The starting design is an 80-residue minibinder against the ascorbate-specific PTS system EIIA component of Shigella boydii serotype 4. All structures and binding outcomes here come from computation, and none has been measured.

Target sequence: MKLRDSLAENKSIRLQAEAETWQDAVKIGVDLLVAADVVEPRYYQAILDAVEQHGPYFVLAPGLAMPHGRPEEGVKKTGFALVTLKKPLEFNHEDNDPVDILITMAAVDANTHQEVGIMQIVNLFEDEENFDRLRACRTEQEVLDLIDRTNAAA

Starting sequence: MSEEAKKEIYKKAERIWEMFKEELKGYNEKIVVRFLFFSWLHQAIYFMREKGIKNVSKEEIEEIKDKAYKMLLNKVKANN

Structure prediction before any mutation:
Amino acid sequence: MKLRDSLAENKSIRLQAEAETWQDAVKIGVDLLVAADVVEPRYYQAILDAVEQHGPYFVLAPGLAMPHGRPEEGVKKTGFALVTLKKPLEFNHEDNDPVDILITMAAVDANTHQEVGIMQIVNLFEDEENFDRLRACRTEQEVLDLIDRTNAAA
Amino acid sequence: MSEEAKKEIYKKAERIWEMFKEELKGYNEKIVVRFLFFSWLHQAIYFMREKGIKNVSKEEIEEIKDKAYKMLLNKVKANN
Repeated sequence: MKLRDSLAENKSIRLQAEAETWQDAVKIGVDLLVAADVVEPRYYQAILDAVEQHGPYFVLAPGLAMPHGRPEEGVKKTGFALVTLKKPLEFNHEDNDPVDILITMAAVDANTHQEVGIMQIVNLFEDEENFDRLRACRTEQEVLDLIDRTNAAA
Repeated sequence: MSEEAKKEIYKKAERIWEMFKEELKGYNEKIVVRFLFFSWLHQAIYFMREKGIKNVSKEEIEEIKDKAYKMLLNKVKANN
């Protein structure tokens, strides 16, 4: 599954969202996946429980988080949601706070999580300028065009 | 770039390994190294921006990236 196709097919893009807490921000992305029948509602609490146990493990780089749970925690199919925040939020990460880009990942197994999930996010942001380009997007089509241009340049 | 700034940037590579090593346990080695380098790179860029570090030559940037990559690769291989 391609990141681009998942976002388009599941209608799982929310730009310039408002959230008061990191939990609220994570919920926006998970709710998009619930609405698309990608995950069960319990996926949200599984993510929160993992943060309680392990800290903010999914804050990958400055400004960027990839909220995710395990396949057995309510994943129905592989999919992505993208949320950008109007105001960056503290996730209590020592090095990568604040966060304003969340790509929620649901993967049906560990190999899919690595090869489809992590690698597509790494590929998108390998061009450092894509952080600000994504922050500037105001429409779904602008996001899809950015991903398409990045994939074509690779 | 000053030697102090380089020391801090290389120290971030060690912090990133410690930060993610438990989460990435059992992952494919190539993916782990690629991800850790990705995370390090963006922390390094952020650090340089916060410190106002500018006008670093392309050659010096590539040298720093190469050294950090090798540091991360060695950490991952030593832990396998």

The binder's second helix supplies most of the interface. Its Ile31, Phe35 and Phe38 cover a hydrophobic patch that includes target Leu60, Ile118, Met119, Val122 and Phe125. Further along, binder Gln43 hydrogen-bonds to target Asn96, and binder Arg49 pairs with target Glu128. In the preceding loop, binder Tyr27 lies against target His113, Gln114 and Ile118, while the first helix meets the target loops around Tyr57 and Asp95. Substitutions are always made in the parent sequence, meaning the best design so far.

## Design 1: F20N+K30E+H42M

The F20N+K30E+H42M variant will probably lose affinity, according to the prediction. Binder Phe20 rests on target Leu60, whereas Asn20 finds no lasting partner. Binder Met42 stays against target Glu128 and Phe131 and adds Ala61, but lacks the histidine's hydrogen bond to the target Phe125 backbone. Binder position 30 makes no stable contact either way. The three effects cannot be separated, and the parent sequence stays.

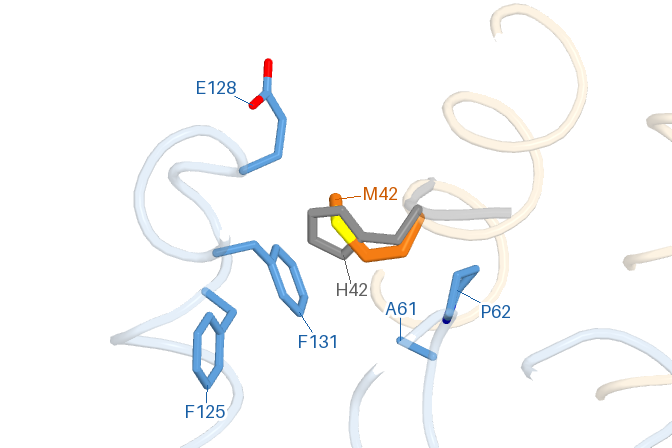
H42M beside target Phe125, Glu128 and Phe131, with the old side chain gray, the new one orange and target residues blue. Each close-up shows one of several predicted models, with close polar atoms joined by dashes; the description keeps to bonds found in a majority of the models.

## Design 2: Y27A+R34Y+S39E

Under Y27A+R34Y+S39E, the modelled interface becomes far weaker, and the set is dropped. In the parent sequence, Tyr27 hydrogen-bonds to target His113, Arg34 pairs with target Glu126, and Ser39 bonds to the target Leu60 backbone. The variant cannot be placed reliably, so its contacts are unknown. Removing an aromatic ring and putting a charge beside a hydrophobic patch are both plausible costs.

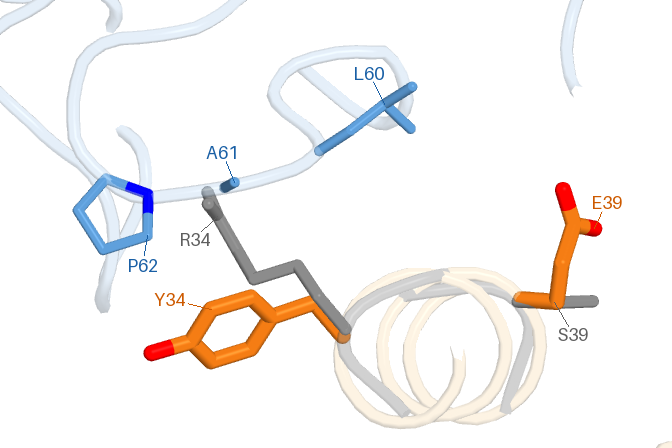
R34Y and S39E near target Leu60, Ala61 and Pro62, with the old binder laid onto the new pose.

## Design 3: N28R

The N28R variant's predicted affinity stays about level with the parent sequence. This binder loop position keeps its backbone hydrogen bond with target Gln114, and the arginine adds a salt bridge to target Glu115. Two more salt bridges form elsewhere, while binder Glu23 leaves target Tyr57. Surface ion pairs may barely repay the cost of shedding water. N28R is not kept.

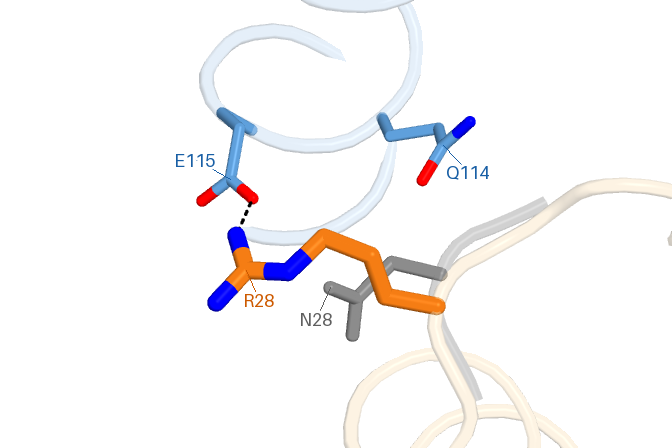
N28R with target Gln114 and Glu115.

## Design 4: M19E+R34K+S39M

M19E+R34K+S39M seems to help binding in the prediction. Binder Glu19 gains a hydrogen bond to target His93, which the methionine only leans on. Binder Lys34 still touches target Met119 but gives up the arginine's contacts with target Val122, Asn123 and Glu126. Binder Met39 trades the serine's hydrogen bond for packing against target Leu60, which may suit that nonpolar surface. No single substitution can be credited, and all three enter the parent sequence.

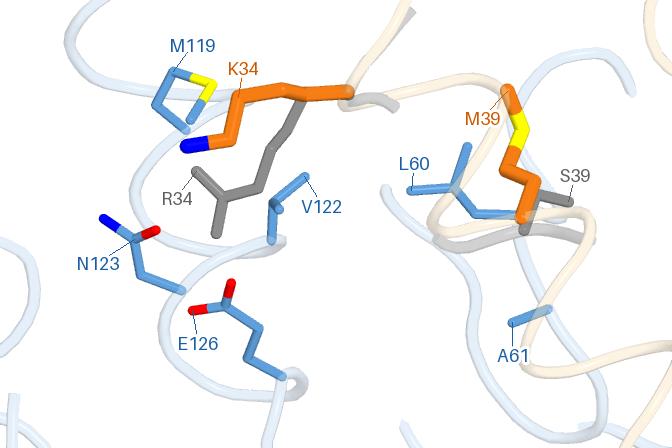
R34K and S39M with target Leu60, Met119, Asn123 and Glu126.

## Design 5: Y27Q+N28Y+Q43N

The Y27Q+N28Y+Q43N variant is expected to lose much of its affinity. No dependable binding geometry emerges, and the set is discarded. It removes the binder ring that covers target His113, Gln114 and Ile118, enlarges the neighbouring loop residue, and shortens the amide that reaches target Asn96. Loss of binder Tyr27 is shared with design 2, which suggests a cause without isolating it.

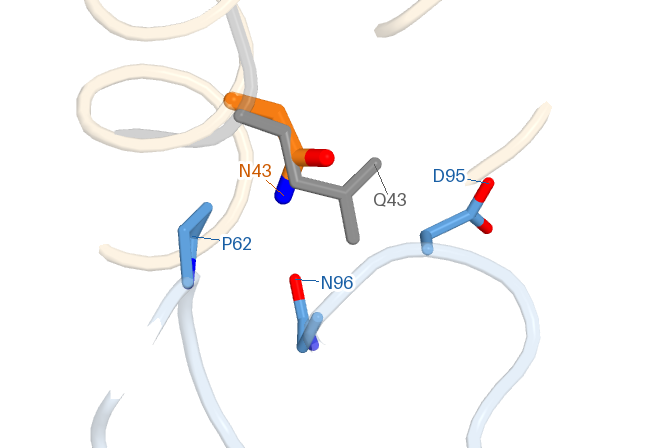
Q43N with target Pro62, Asp95 and Asn96.

## Design 6: Y46H

Under Y46H, the computed interface becomes stronger, and the substitution joins the parent sequence. Both rings, late in the binder's second helix, sit against target Pro62. The smaller, more polar histidine may fit this spot better, but the contacts do not explain the gain.

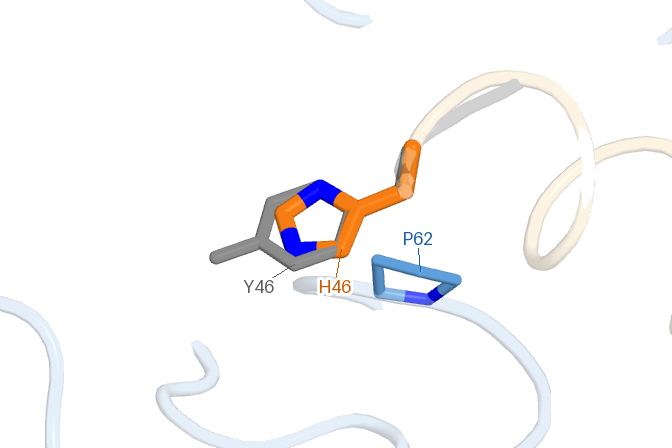
Y46H with target Pro62.

## Design 7: K65R+M71I

The K65R+M71I variant's modelled affinity remains close to that of the parent sequence. Both positions lie in the binder's third helix, with no persistent target contact before or after. A few contacts appear along the first helix, but conservative changes away from the interface plausibly matter little. Neither is kept.

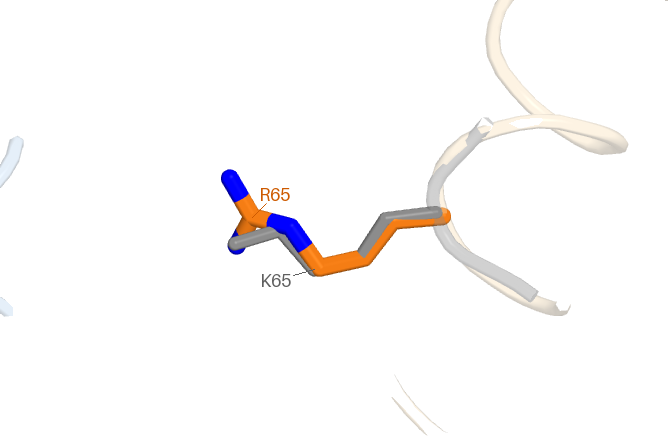
K65R, with no target residue near enough to be drawn.

## Design 8: A5L+N28D+H42Q

A5L+N28D+H42Q looks binding-neutral in the prediction, so the parent sequence is unchanged. Binder position 5 stays off the target, and binder Asp28 preserves the backbone hydrogen bond with target Gln114. Binder Gln42 still touches target Ala61 and Phe131 but loses Glu128 and the bond to the Phe125 backbone. Those contacts may be dispensable, or offset by gains such as a hydrogen bond from binder Glu23 to target His68.

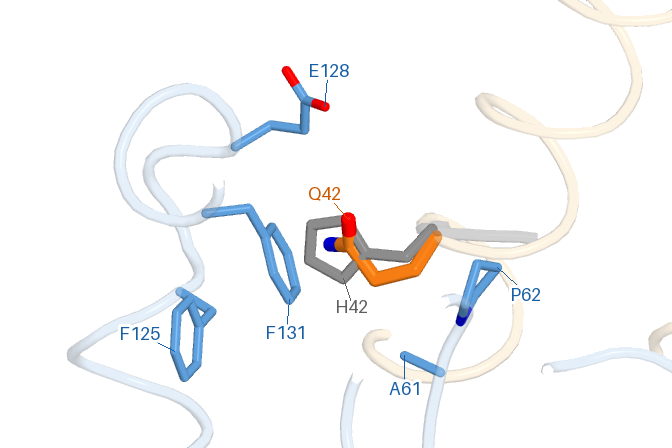
H42Q with target Ala61, Phe125, Glu128 and Phe131.

## Design 9: N28D+I45K

The N28D+I45K variant is predicted to gain a little affinity, and both substitutions are carried forward. Binder Asp28 again holds the backbone bond with target Gln114. In the second helix, binder Ile45 merely rests against target Glu128, whereas Lys45 forms a salt bridge with it. Better charge matching is a reasonable explanation, though I45K is not tested alone.

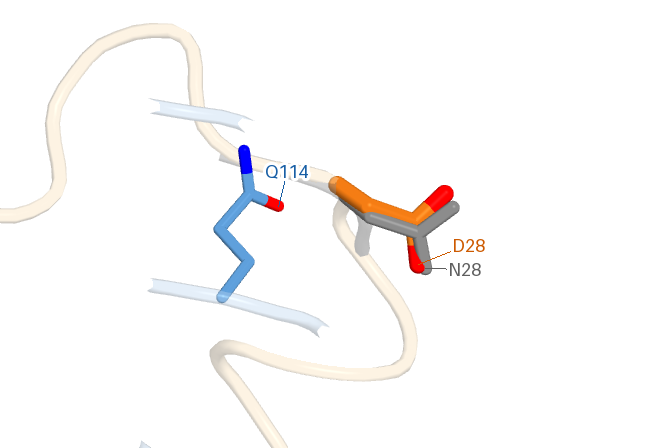
N28D with target Gln114.

## Design 10: K12Y+E19S+D28L

Under K12Y+E19S+D28L, the predicted interface becomes neither stronger nor weaker. Binder Tyr12 replaces a salt bridge to target Asp95 with packing, and binder Ser19 loses the bond to target His93, only grazing Tyr57. Binder Leu28 keeps the backbone bond with target Gln114 and also leans on it. A salt bridge from binder Arg15 to target Glu94 may help balance the losses. The set is not adopted.

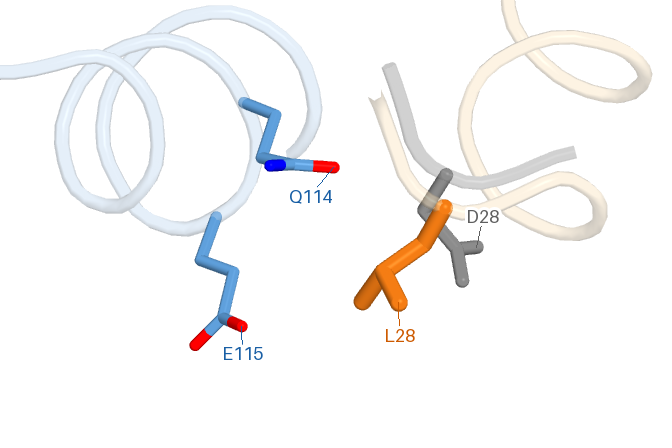
D28L with target Gln114 and Glu115.

## Design 11: E23F+K34F

The E23F+K34F variant's computed affinity sinks far below the parent sequence, and both substitutions are dropped. Binder Phe23 gives up the glutamate's hydrogen bond to target His68 and lies against target His54 and Tyr57. Binder Phe34 touches target Met119 and Val122, just as the lysine does, while binder Phe38 loses target Leu64. The rigid rings may disturb the fit, but the contacts do not fully account for so large a drop.

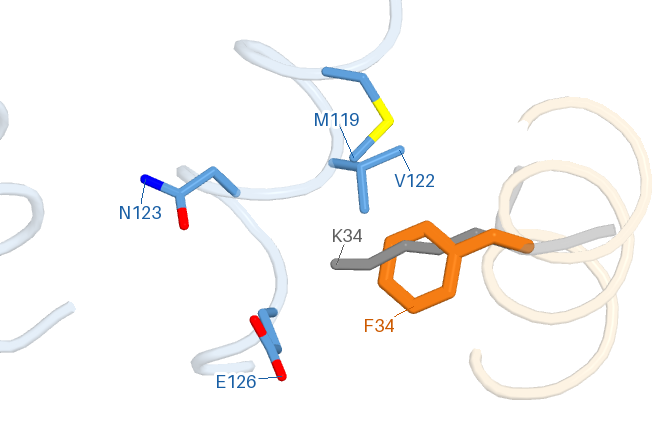
K34F with target Met119, Val122, Asn123 and Glu126.

## Design 12: E19F+H46K

E19F+H46K appears to make little difference to modelled binding. Binder Phe19 exchanges the bond to target His93 for contact with target Tyr57. Binder Lys46 stays on target Pro62 and adds hydrogen bonds to the backbone of target Asp95 and Asp97. Meanwhile binder Phe20 and Phe38 lose some packing, so gains and losses may cancel. The parent sequence stays.

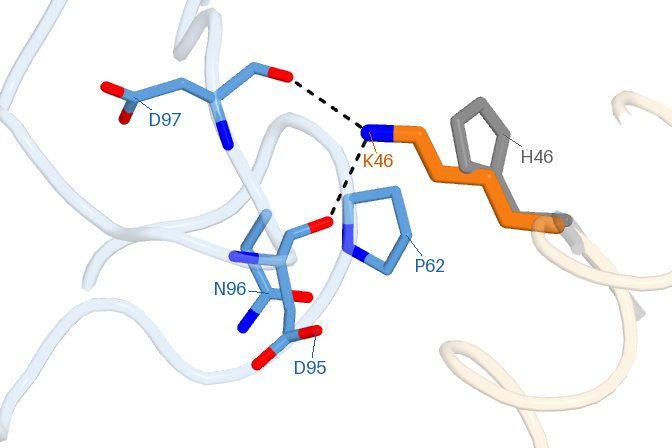
H46K with target Pro62, Asp95 and Asp97.

## Design 13: F38D+Q43H

The F38D+Q43H variant is expected to lose affinity heavily. It has no reliable placement on the target and is discarded. In the parent sequence, Phe38 sits among target Leu64, Val122 and Phe125, and Gln43 hydrogen-bonds to target Asn96. Burying a carboxylate in that hydrophobic patch is likely to be costly, although the histidine may contribute too.

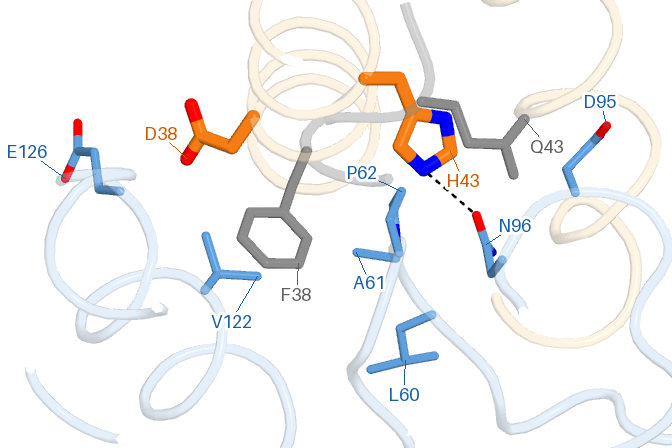
F38D and Q43H with target Leu60, Pro62, Asn96 and Val122.

## Design 14: R49N

Under R49N, the modelled interface becomes weaker. Binder Arg49, at the far end of the second helix's contact face, forms a salt bridge with target Glu128, whereas the short, neutral asparagine has no stable partner. A new pairing of binder Lys34 with target Glu126 does not make up the difference. This suggests that the arginine's reach and charge matter even with binder Lys45 nearby, and Arg49 is retained.

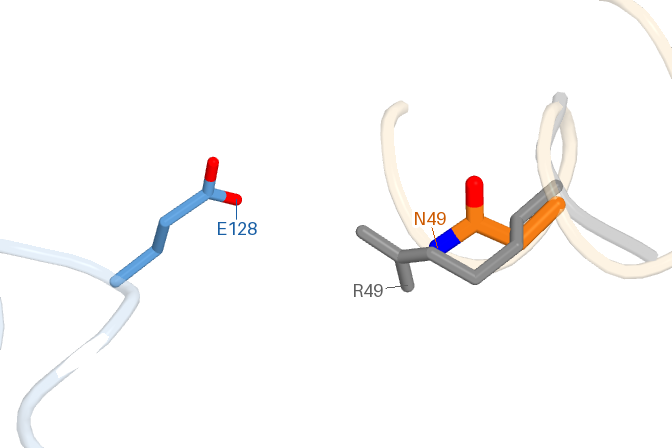
R49N with target Glu128.

## Design 15: Y27D

The Y27D variant's predicted affinity falls below the parent sequence, which keeps its tyrosine. Binder Asp27 touches and hydrogen-bonds to target Gln114 but loses target His113 and Ile118. Farther off, binder Phe20 leaves target Leu60 and binder Gln43 leaves target Asn96. The large ring probably helps seat the whole binder, consistent with designs 2 and 5.

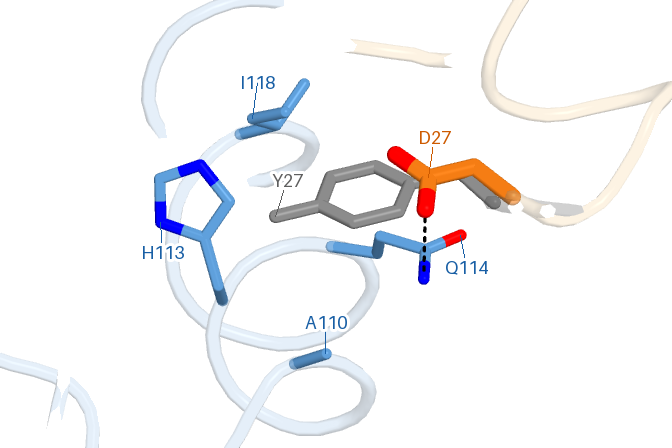
Y27D with target His113, Gln114 and Ile118.

## What the target wants

The best design overall is design 9, which carries M19E+N28D+R34K+S39M+I45K+Y46H and is predicted to bind far better than the start.

Final sequence: MSEEAKKEIYKKAERIWEEFKEELKGYDEKIVVKFLFFMWLHQAKHFMREKGIKNVSKEEIEEIKDKAYKMLLNKVKANN

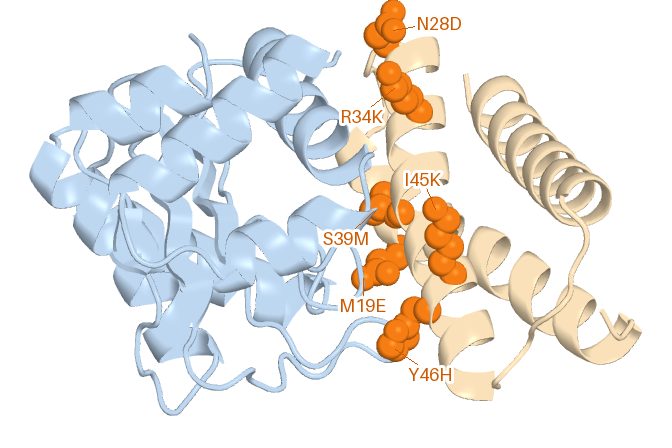
The final complex, with the target pale blue, the binder pale orange and side chains that differ from the start as orange spheres.

The predictions favor a helix with a nonpolar face, here binder Ile31, Phe35, Phe38 and Met39, over the target patch around Leu60, Ile118, Met119 and Val122. At one end, they favor a tyrosine at binder position 27, which both covers and hydrogen-bonds to target His113. At the other, they favor long, positive side chains facing target Glu128, with firmer evidence for binder Arg49 than for Lys45. Against target Pro62, histidine is preferred to tyrosine at binder position 46.

Around the rim, the best design has hydrogen bonds from binder Glu19, Glu23 and Gln43 to target His93, His68 and Asn96 respectively, though none is tested alone. Binder positions 19 and 28 accept varied side chains, the latter probably because its hydrogen bond uses the backbone.

The predictions argue against replacing binder Tyr27 with a smaller residue or Arg49 with a short, neutral one. On the evidence of combined substitutions, they also disfavor acids at binder positions 38 and 39, aromatic rings at 23 and 34, and replacing binder Gln43. Extra surface contacts do not by themselves guarantee better predicted binding.